User: One histidine stands out in this target's site, on a helix with nonpolar residues around it and acidic ones not far off. The target is the ferritin-like metal-binding protein YciE from Oceanospirillaceae, perhaps one domain of it, and the binder is a nanobody. Here are both chains.
Target sequence: MSYRTVGDILEFSEGLHRHASALYEQLRDDTQRERVDMMLKLLADHEQRLATALERYRDGNKAAILNEWHQFEAADVADIVMDAKELHMDISVTELVQLALKVDDYLISAYQQLAAEASSAEVRALFEDLANLEQAEKISAVRAALSVDDW
Starting nanobody: QVQLVESGGGSVQAGGSLRLSCAASGNTSIIKAMGWFRQAPGKEREGVAALNWRSGNTYYADSVKGRFTVSLDNAKNTVYLQMNSLKPEDTALYYCAASLLFLGDIIFNEKLYDYWGQGTQVTVSA

Predicted structure:
Amino acid sequence: MSYRTVGDILEFSEGLHRHASALYEQLRDDTQRERVDMMLKLLADHEQRLATALERYRDGNKAAILNEWHQFEAADVADIVMDAKELHMDISVTELVQLALKVDDYLISAYQQLAAEASSAEVRALFEDLANLEQAEKISAVRAALSVDDW
Amino acid sequence: QVQLVESGGGSVQAGGSLRLSCAASGNTSIIKAMGWFRQAPGKEREGVAALNWRSGNTYYADSVKGRFTVSLDNAKNTVYLQMNSLKPEDTALYYCAASLLFLGDIIFNEKLYDYWGQGTQVTVSA
């Protein structure tokens, strides 16, 4: 079993999003396919918005909240880390969306569990807010993917 | 974009020492972790040593603890691997790798690493 502070969990989550955003932007430099480039831009922006929001939550909360310890199992982390090798030149819009959703779905579930097990109302509200934010951004990304795919 | 160039490989007798260098260039401000990996002929590539770029904390595979030391020169954006008490089983192609994400729990998982060097050969004779 692993325990991490609220602050460590926010930093971990921010790192996942910034990593994905950087990889999407890197592939944009190499691709000539207009629909894939559009989707990469949308996904990079999606990930950047989530990372920025997590940074703001970390910066805007009291040290007492950020220093609370919670059970946080990272055993499946390797499965959700964006693998640069999967972002190949021939990747489809559908494949890109599927890769992006792995990170979003993991974090939504993790935040919901952390909220359910939270020791304080303030920590519960924080993780509920984060779960709702991730879900809203996931819905937005799926809608954008459907629009790009109609091309 | 980050570019990594390894150097310092060569041939040495068992019990000897070598120091490998990994010079990072390009947008090095985004690096969060650096790792050394090795691949012996016919084997899977394995993690050897790693460090957290910001804190300087170091990590080692059990097979090299006490013999290898990883270090960082921030001024030169260069990571070193000091290899002492070398054994024939240390013979491998050694790779430097950089990650935009630090995750200590999986620091030796190749999936974490986004940029890789070309490798430098280390050969240890009996």

Reply: The histidine is His19. In the starting model, CDR3 covers it: Leu101 packs against it and Asp114 hydrogen-bonds to it. Nearby, Leu103 reaches target Phe12, Ile106 reaches Val77, and Lys111 sits by Ala78 and Asp83. The structures are modelled and so are the outcomes, so read every effect on binding as a prediction, not a measurement.

User: Leu101 packs on target Gly15, Leu16, His19 and Val81, while Tyr115 only grazes Gln26. Do Leu101→Ser and Tyr115→Ser together make the binder bind the target better?

Reply: No, predicted binding is worse, and the working design stays as it was. The model gives no trustworthy placement for this variant, so new contacts can't be described. Serine is small and polar, so a likely cause is lost nonpolar packing at 101, though the pair was not separated.

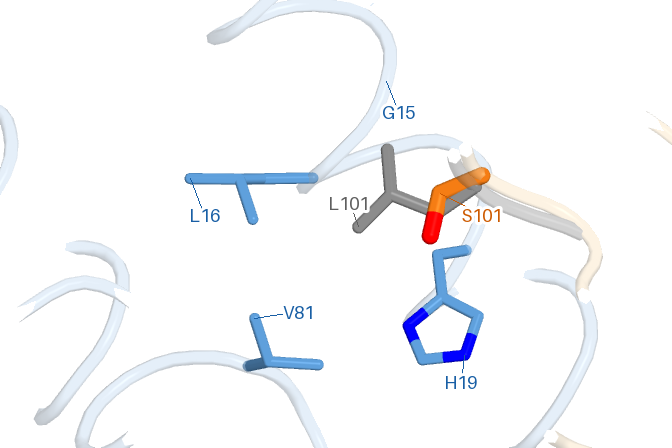
Leu101→Ser laid onto the earlier design's pose, with the old side chain in gray, the new one in orange and target residues Gly15, Leu16, His19 and Val81 in blue. The close-ups each come from a single predicted structure, whose polar contacts are dashed; the discussion ignores those that don't recur across predictions.

User: True or false: Ile30→Tyr with Ile106→Phe strengthens binding to the target. Ile30, in CDR1, has no steady contact, and Ile106 packs on Val77.

Reply: True; binding is predicted to improve by a large margin, and both substitutions carry forward. Tyr30 now packs on target Arg18 and hydrogen-bonds to Glu55. Phe106 packs on Ala78, and the unchanged Leu112 gains Val81. Tyrosine offers both an aromatic ring and a hydroxyl, which probably suits this mixed spot, but the pair shares the credit.

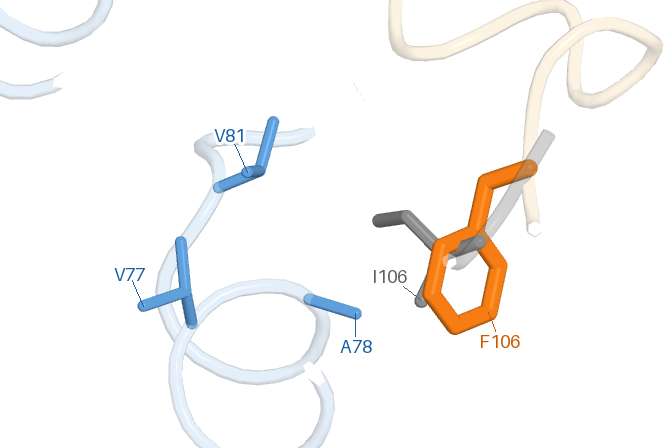
Ile106→Phe beside target residues Val77, Ala78 and Val81.

User: Lys111 now hydrogen-bonds through its side chain to the backbone of target Ala78, packs on Asp83, and makes a backbone hydrogen bond to His19. Should I expect Lys111→Asp to leave binding intact, or change it?

Reply: Change it, for the worse, by prediction; the working design keeps Lys111. Asp111 packs on target Lys85 instead, and Leu101 picks up Phe12. The substitution reverses the charge in a neighborhood that includes Asp79 and Asp83, so repulsion is a plausible reason, even with Lys85 close by.

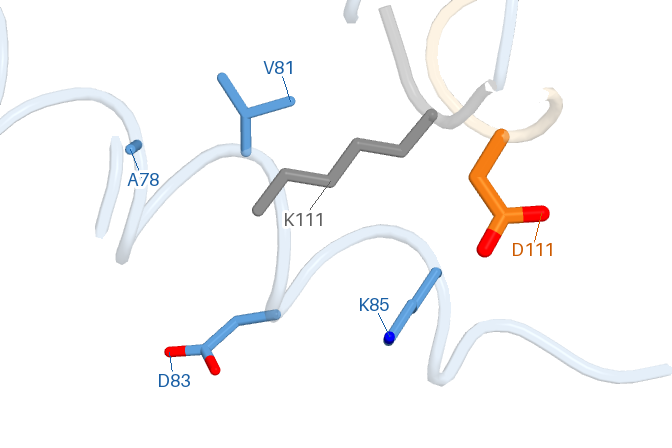
Lys111→Asp beside target residues Ala78, Val81, Asp83 and Lys85.

User: Next, three at once: Leu101→Ile, Asn109→Arg and Asp114→Val. Leu101 packs on Gly15, Leu16 and His19; Asn109 has no steady contact; Asp114 packs on and hydrogen-bonds to His19, with a backbone hydrogen bond to Gln26. Does the trio make the binder bind better?

Reply: Yes, predicted binding goes up, and all three join the working design. Ile101 touches Phe12, Gly15, Leu16, His19 and Val81. Val114 packs on His19, Ala22 and Leu23 and keeps the backbone bond to Gln26, while Tyr115 gains Ala22. Arg109 still has no steady contact. The added nonpolar contact probably helps, but nothing here isolates one substitution.

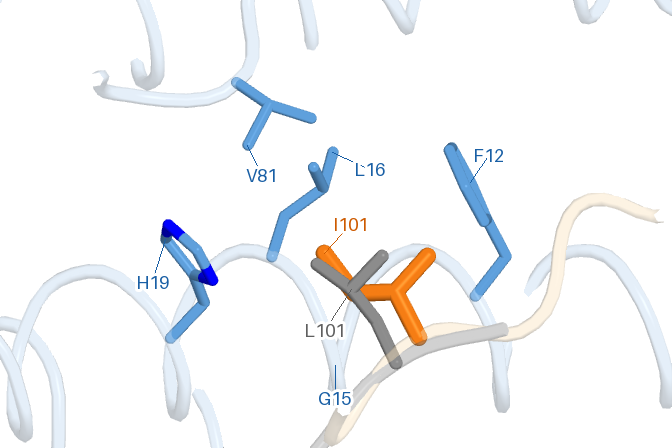
Leu101→Ile beside target residues Phe12, Gly15, Leu16, His19 and Val81.

User: True or false: Lys111→Arg strengthens binding to the target. The lysine still bonds to the backbone of Ala78 and packs on Asp83, and the charge would be kept.

Reply: False; binding is predicted to get weaker, so Lys111 stays. Arg111 loses both contacts and packs on target Lys85. Leu103 gains Ala74, but Ile101 loses His19. Positive charge alone seems not to be enough: arginine is bulkier, and here it ends up beside another positive residue.

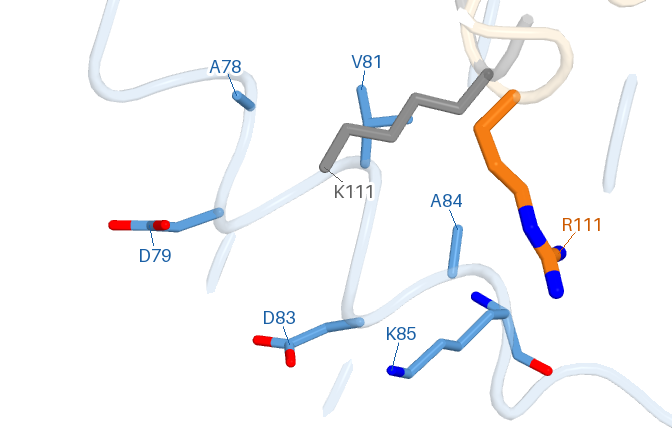
Lys111→Arg beside target residues Ala78, Asp79, Val81, Asp83, Ala84 and Lys85.

User: Ile101 packs on Phe12, Gly15, Leu16, His19 and Val81; Phe106 on Ala75 and Ala78; Leu112 on Val81. Should I expect Ile101→Arg, Phe106→Ile and Leu112→Asn to leave binding intact, or change it?

Reply: Change it, and much for the worse, according to the prediction. The working design is unchanged. No reliable pose emerges, so the new contacts are unknown. Charged and polar groups replacing nonpolar ones at 101 and 112 may be the problem, but the three were tried only together.

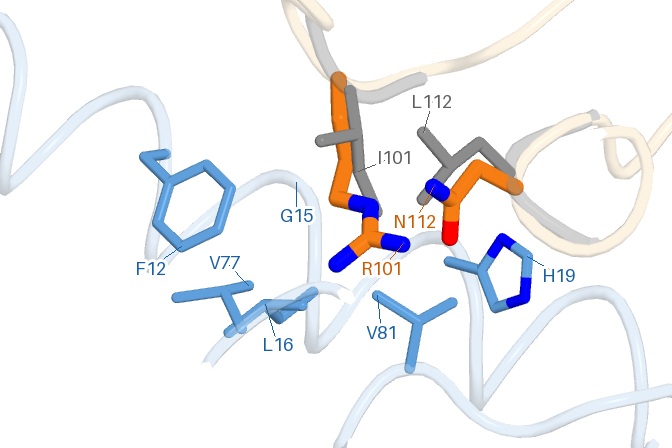
Ile101→Arg and Leu112→Asn laid onto the earlier design's pose, with target residues Phe12, Gly15, Leu16, His19, Val77 and Val81.

User: Do Leu100→Phe and Val114→Asp make the binder bind better? Leu100 packs on Arg18, and Val114 on His19, Ala22 and Leu23, with its backbone bonded to Gln26.

Reply: No, predicted binding is far worse, and neither is kept. Phe100 packs on Arg18 and His19. Asp114 regains a hydrogen bond to His19 and keeps the one to Gln26, but loses Ala22 and Leu23. Phe106 trades Ala75 for Met82, and Lys111 trades Asp83 for Lys85. A charged side chain facing alanine and leucine is a likely cost, though Phe100 may share the blame.

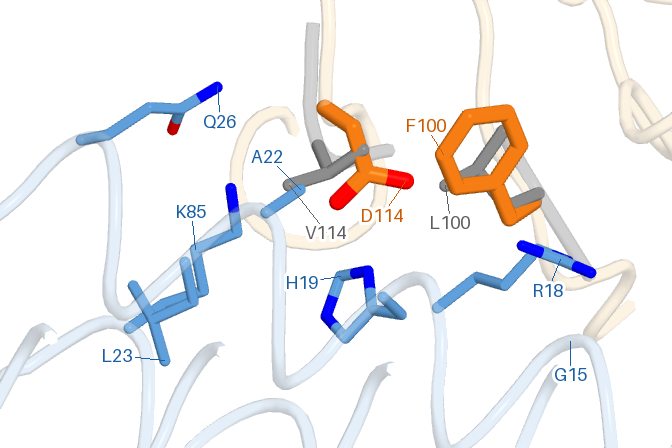
Val114→Asp and Leu100→Phe beside target residues Gly15, Arg18, His19, Ala22, Leu23, Gln26 and Lys85.

User: True or false: Arg54→Ala with Leu100→Arg strengthens binding. Arg54, in CDR2, forms a salt bridge with target Glu11, and Leu100 packs on Arg18.

Reply: False; binding is predicted to weaken greatly, and the working design stands. The variant has no dependable pose. The likely trouble is charge: one substitution removes the partner of Glu11, and the other puts a positive group near Arg18. Their shares can't be told apart.

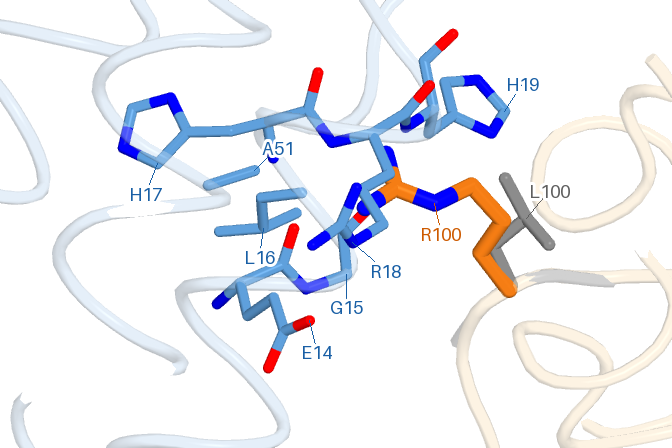
Leu100→Arg laid onto the earlier design's pose, with target residues Glu14, Gly15, Leu16, His17, Arg18, His19 and Ala51.

User: Now Tyr30→Glu, Ile101→Asp and Tyr115→Asp. Tyr30 packs on Arg18 and hydrogen-bonds to Glu55, Ile101 covers Phe12, Gly15, Leu16, His19 and Val81, and Tyr115 packs on Ala22. Will binding stay intact, or change?

Reply: Change, strongly for the worse, by prediction, so all three are dropped. Again the model settles on no clear placement. Three added negative charges, one of them in the nonpolar patch under 101, probably fit poorly, but no single one can be blamed.

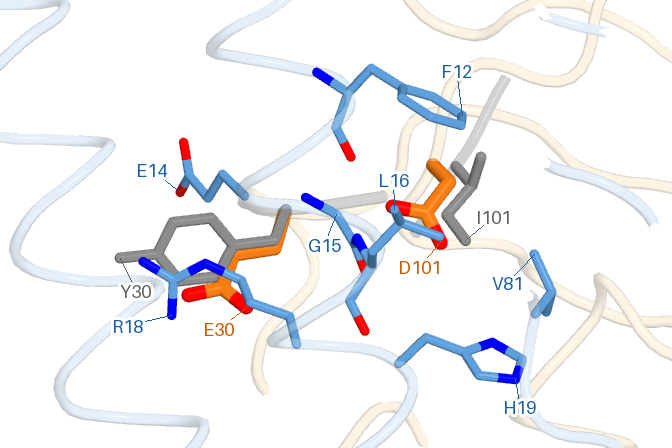
Ile101→Asp and Tyr30→Glu laid onto the earlier design's pose, with target residues Phe12, Glu14, Gly15, Leu16, Arg18, His19 and Val81.

User: Do Tyr30→Asp and Leu103→Phe make the binder bind better? Tyr30 has its Arg18 and Glu55 contacts, and Leu103 packs on Phe12 and Val77.

Reply: No, predicted binding stays about the same, and the working design keeps Tyr30 and Leu103. Asp30 forms a salt bridge with Arg18 but loses the bond to Glu55. Phe103 packs on Arg4, Phe12, Ala74 and Val77. Gains and losses may simply balance.

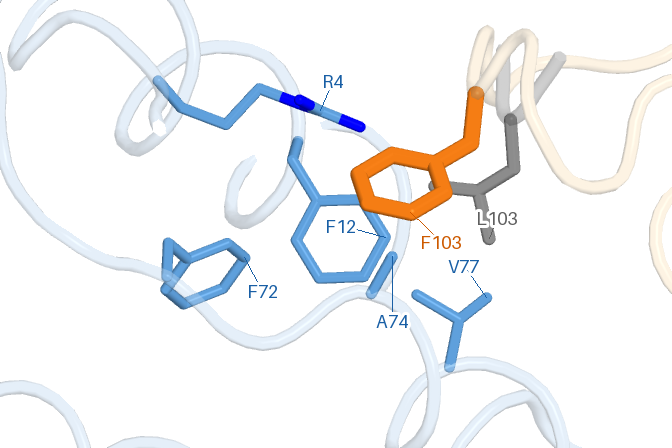
Leu103→Phe beside target residues Arg4, Phe12, Phe72, Ala74 and Val77.

User: True or false: Ile101→Phe, Phe106→Arg and Leu112→Arg together strengthen binding. The old residues pack on the Phe12 to His19 stretch and Val81, on Ala75 and Ala78, and on Val81, respectively.

Reply: False; binding is predicted to get much weaker, and nothing is carried over. The binder's pose shifts. Phe101 still packs on Phe12, Gly15, Leu16 and His19, and adds Ala78 but loses Val81. Arg106 packs on Ala75 and forms salt bridges with Asp76 and Asp79, while Arg112 merely brushes His19 and Ala78. The new salt bridges apparently don't repay the lost nonpolar contact.

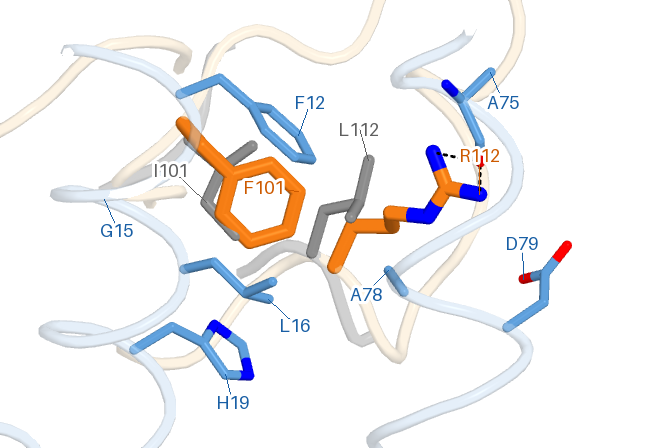
Ile101→Phe and Leu112→Arg beside target residues Phe12, Gly15, Leu16, His19, Ala75, Ala78 and Asp79.

User: Lys32, in CDR1, packs on target Glu11 and forms a salt bridge with it. Should I expect Lys32→Glu to leave binding intact, or change it?

Reply: Change it, much for the worse, in the prediction; Lys32 stays. There is no reliable pose to read. This substitution stands alone, and the simplest inference is that glutamate facing glutamate turns attraction into repulsion.

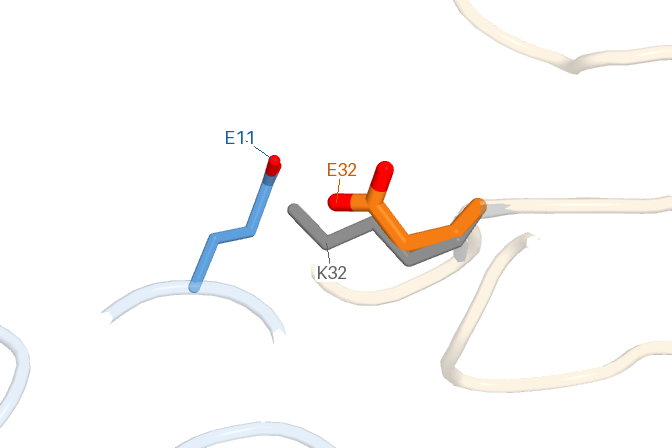
Lys32→Glu laid onto the earlier design's pose, with target residue Glu11.

User: Do Lys111→Ile, Leu112→Ser and Tyr115→His make the binder bind better? Lys111 holds the Ala78 backbone and Asp83, Leu112 packs on Val81, and Tyr115 on Ala22.

Reply: No, predicted binding is far worse, and the working design is unchanged. The pose shifts here too. Ile111 packs on Val81, Ala84 and Lys85, while Ser112 and His115 have only faint contact with His19 and Gln26. Leu103 swaps Phe12 for Val81, and Arg109 comes near Lys85, a like charge. Losing the lysine's charge and hydrogen bond may matter, but the three are not separated.

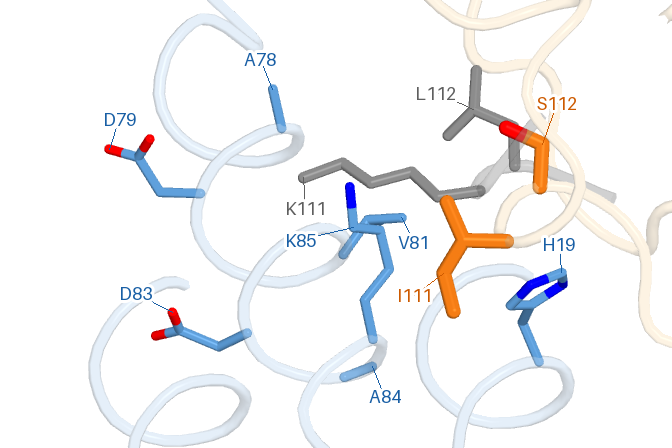
Lys111→Ile and Leu112→Ser beside target residues His19, Ala78, Asp79, Val81, Asp83, Ala84 and Lys85.

User: True or false: Leu100→Tyr, Lys111→Trp and Val114→Gln strengthen binding. Leu100 packs on Arg18, Lys111 has its Ala78 and Asp83 contacts, and Val114 covers His19, Ala22 and Leu23.

Reply: False; binding is predicted to be far weaker, and none of the three is adopted. With no trustworthy pose, new contacts can't be given. Tryptophan lacks lysine's charge and glutamine is more polar than valine, so either could hurt; this variant alone can't say which.

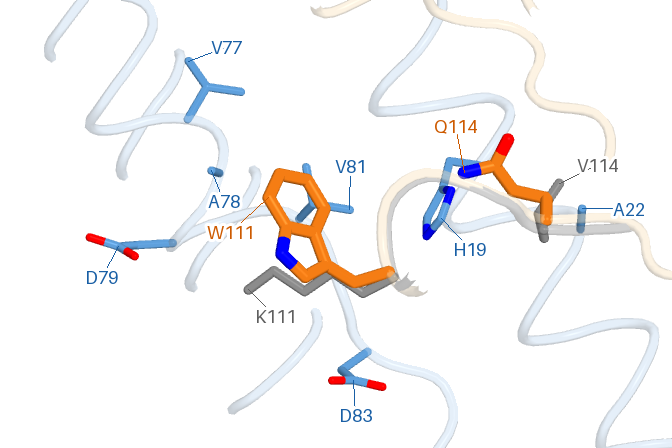
Lys111→Trp and Val114→Gln laid onto the earlier design's pose, with target residues His19, Ala22, Val77, Ala78, Asp79, Val81 and Asp83.

User: And Leu100→Tyr by itself, starting from that same contact with Arg18: should I expect binding to stay intact, or change?

Reply: Change, for the better, by prediction, and Tyr100 enters the working design. It packs on Gly15 and Arg18. Arg109 now forms a salt bridge with Asp79, and Lys111 packs on Asp79 and bonds to its backbone, though Ile101 loses Phe12 and His19. The larger aromatic side chain probably helps against Arg18. It also suggests that the previous variant's trouble came from 111, 114 or the combination, not from Tyr100 alone.

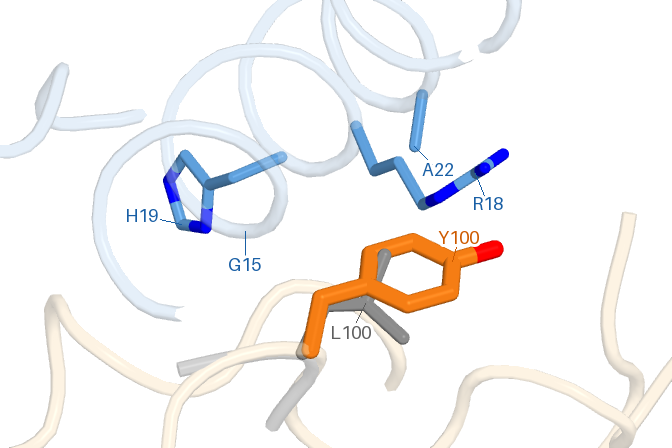
Leu100→Tyr beside target residues Gly15, Arg18, His19 and Ala22.

User: Which design is the best overall, and what does it carry?

Reply: This last one, predicted to bind far better than the start. It carries Ile30→Tyr, Leu100→Tyr, Leu101→Ile, Ile106→Phe, Asn109→Arg and Asp114→Val.
Best design: QVQLVESGGGSVQAGGSLRLSCAASGNTSYIKAMGWFRQAPGKEREGVAALNWRSGNTYYADSVKGRFTVSLDNAKNTVYLQMNSLKPEDTALYYCAASYIFLGDFIFREKLYVYWGQGTQVTVSA

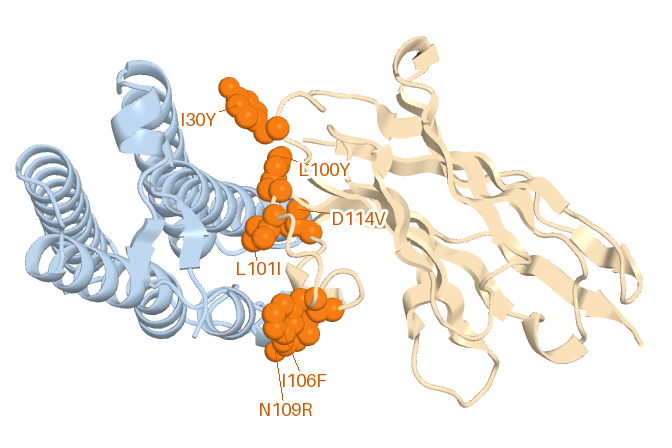
The whole modelled complex, with the target in pale blue, the binder in pale orange and the side chains that differ from the start as orange spheres.

User: So what does this target want from a binder?

Reply: The predictions favor a nonpolar CDR3 core framed by well-placed positive charges. The clearest lessons come from single substitutions. Keep lysine at 32, facing Glu11, and at 111, near Asp79 and Asp83; even arginine is predicted to be worse at 111. Put tyrosine at 100, against Gly15 and Arg18.

Other lessons are less certain, because the edits came in groups. Favor isoleucine at 101, phenylalanine at 106, leucine at 112 and valine at 114, over the patch running from Leu16 to Leu23 and across to Ala75, Ala78 and Val81. Polar or charged replacements there appear only in variants predicted to be worse, apart from the original Asp114. Tyrosine at 115 also looks worth keeping. Position 30 suits tyrosine, and aspartate may be tolerated; 103 seems to accept leucine or phenylalanine. Arginine at 109 can reach Asp79, but its own value is untested. Above all, avoid negative charge opposite Glu11 or near Asp79 and Asp83.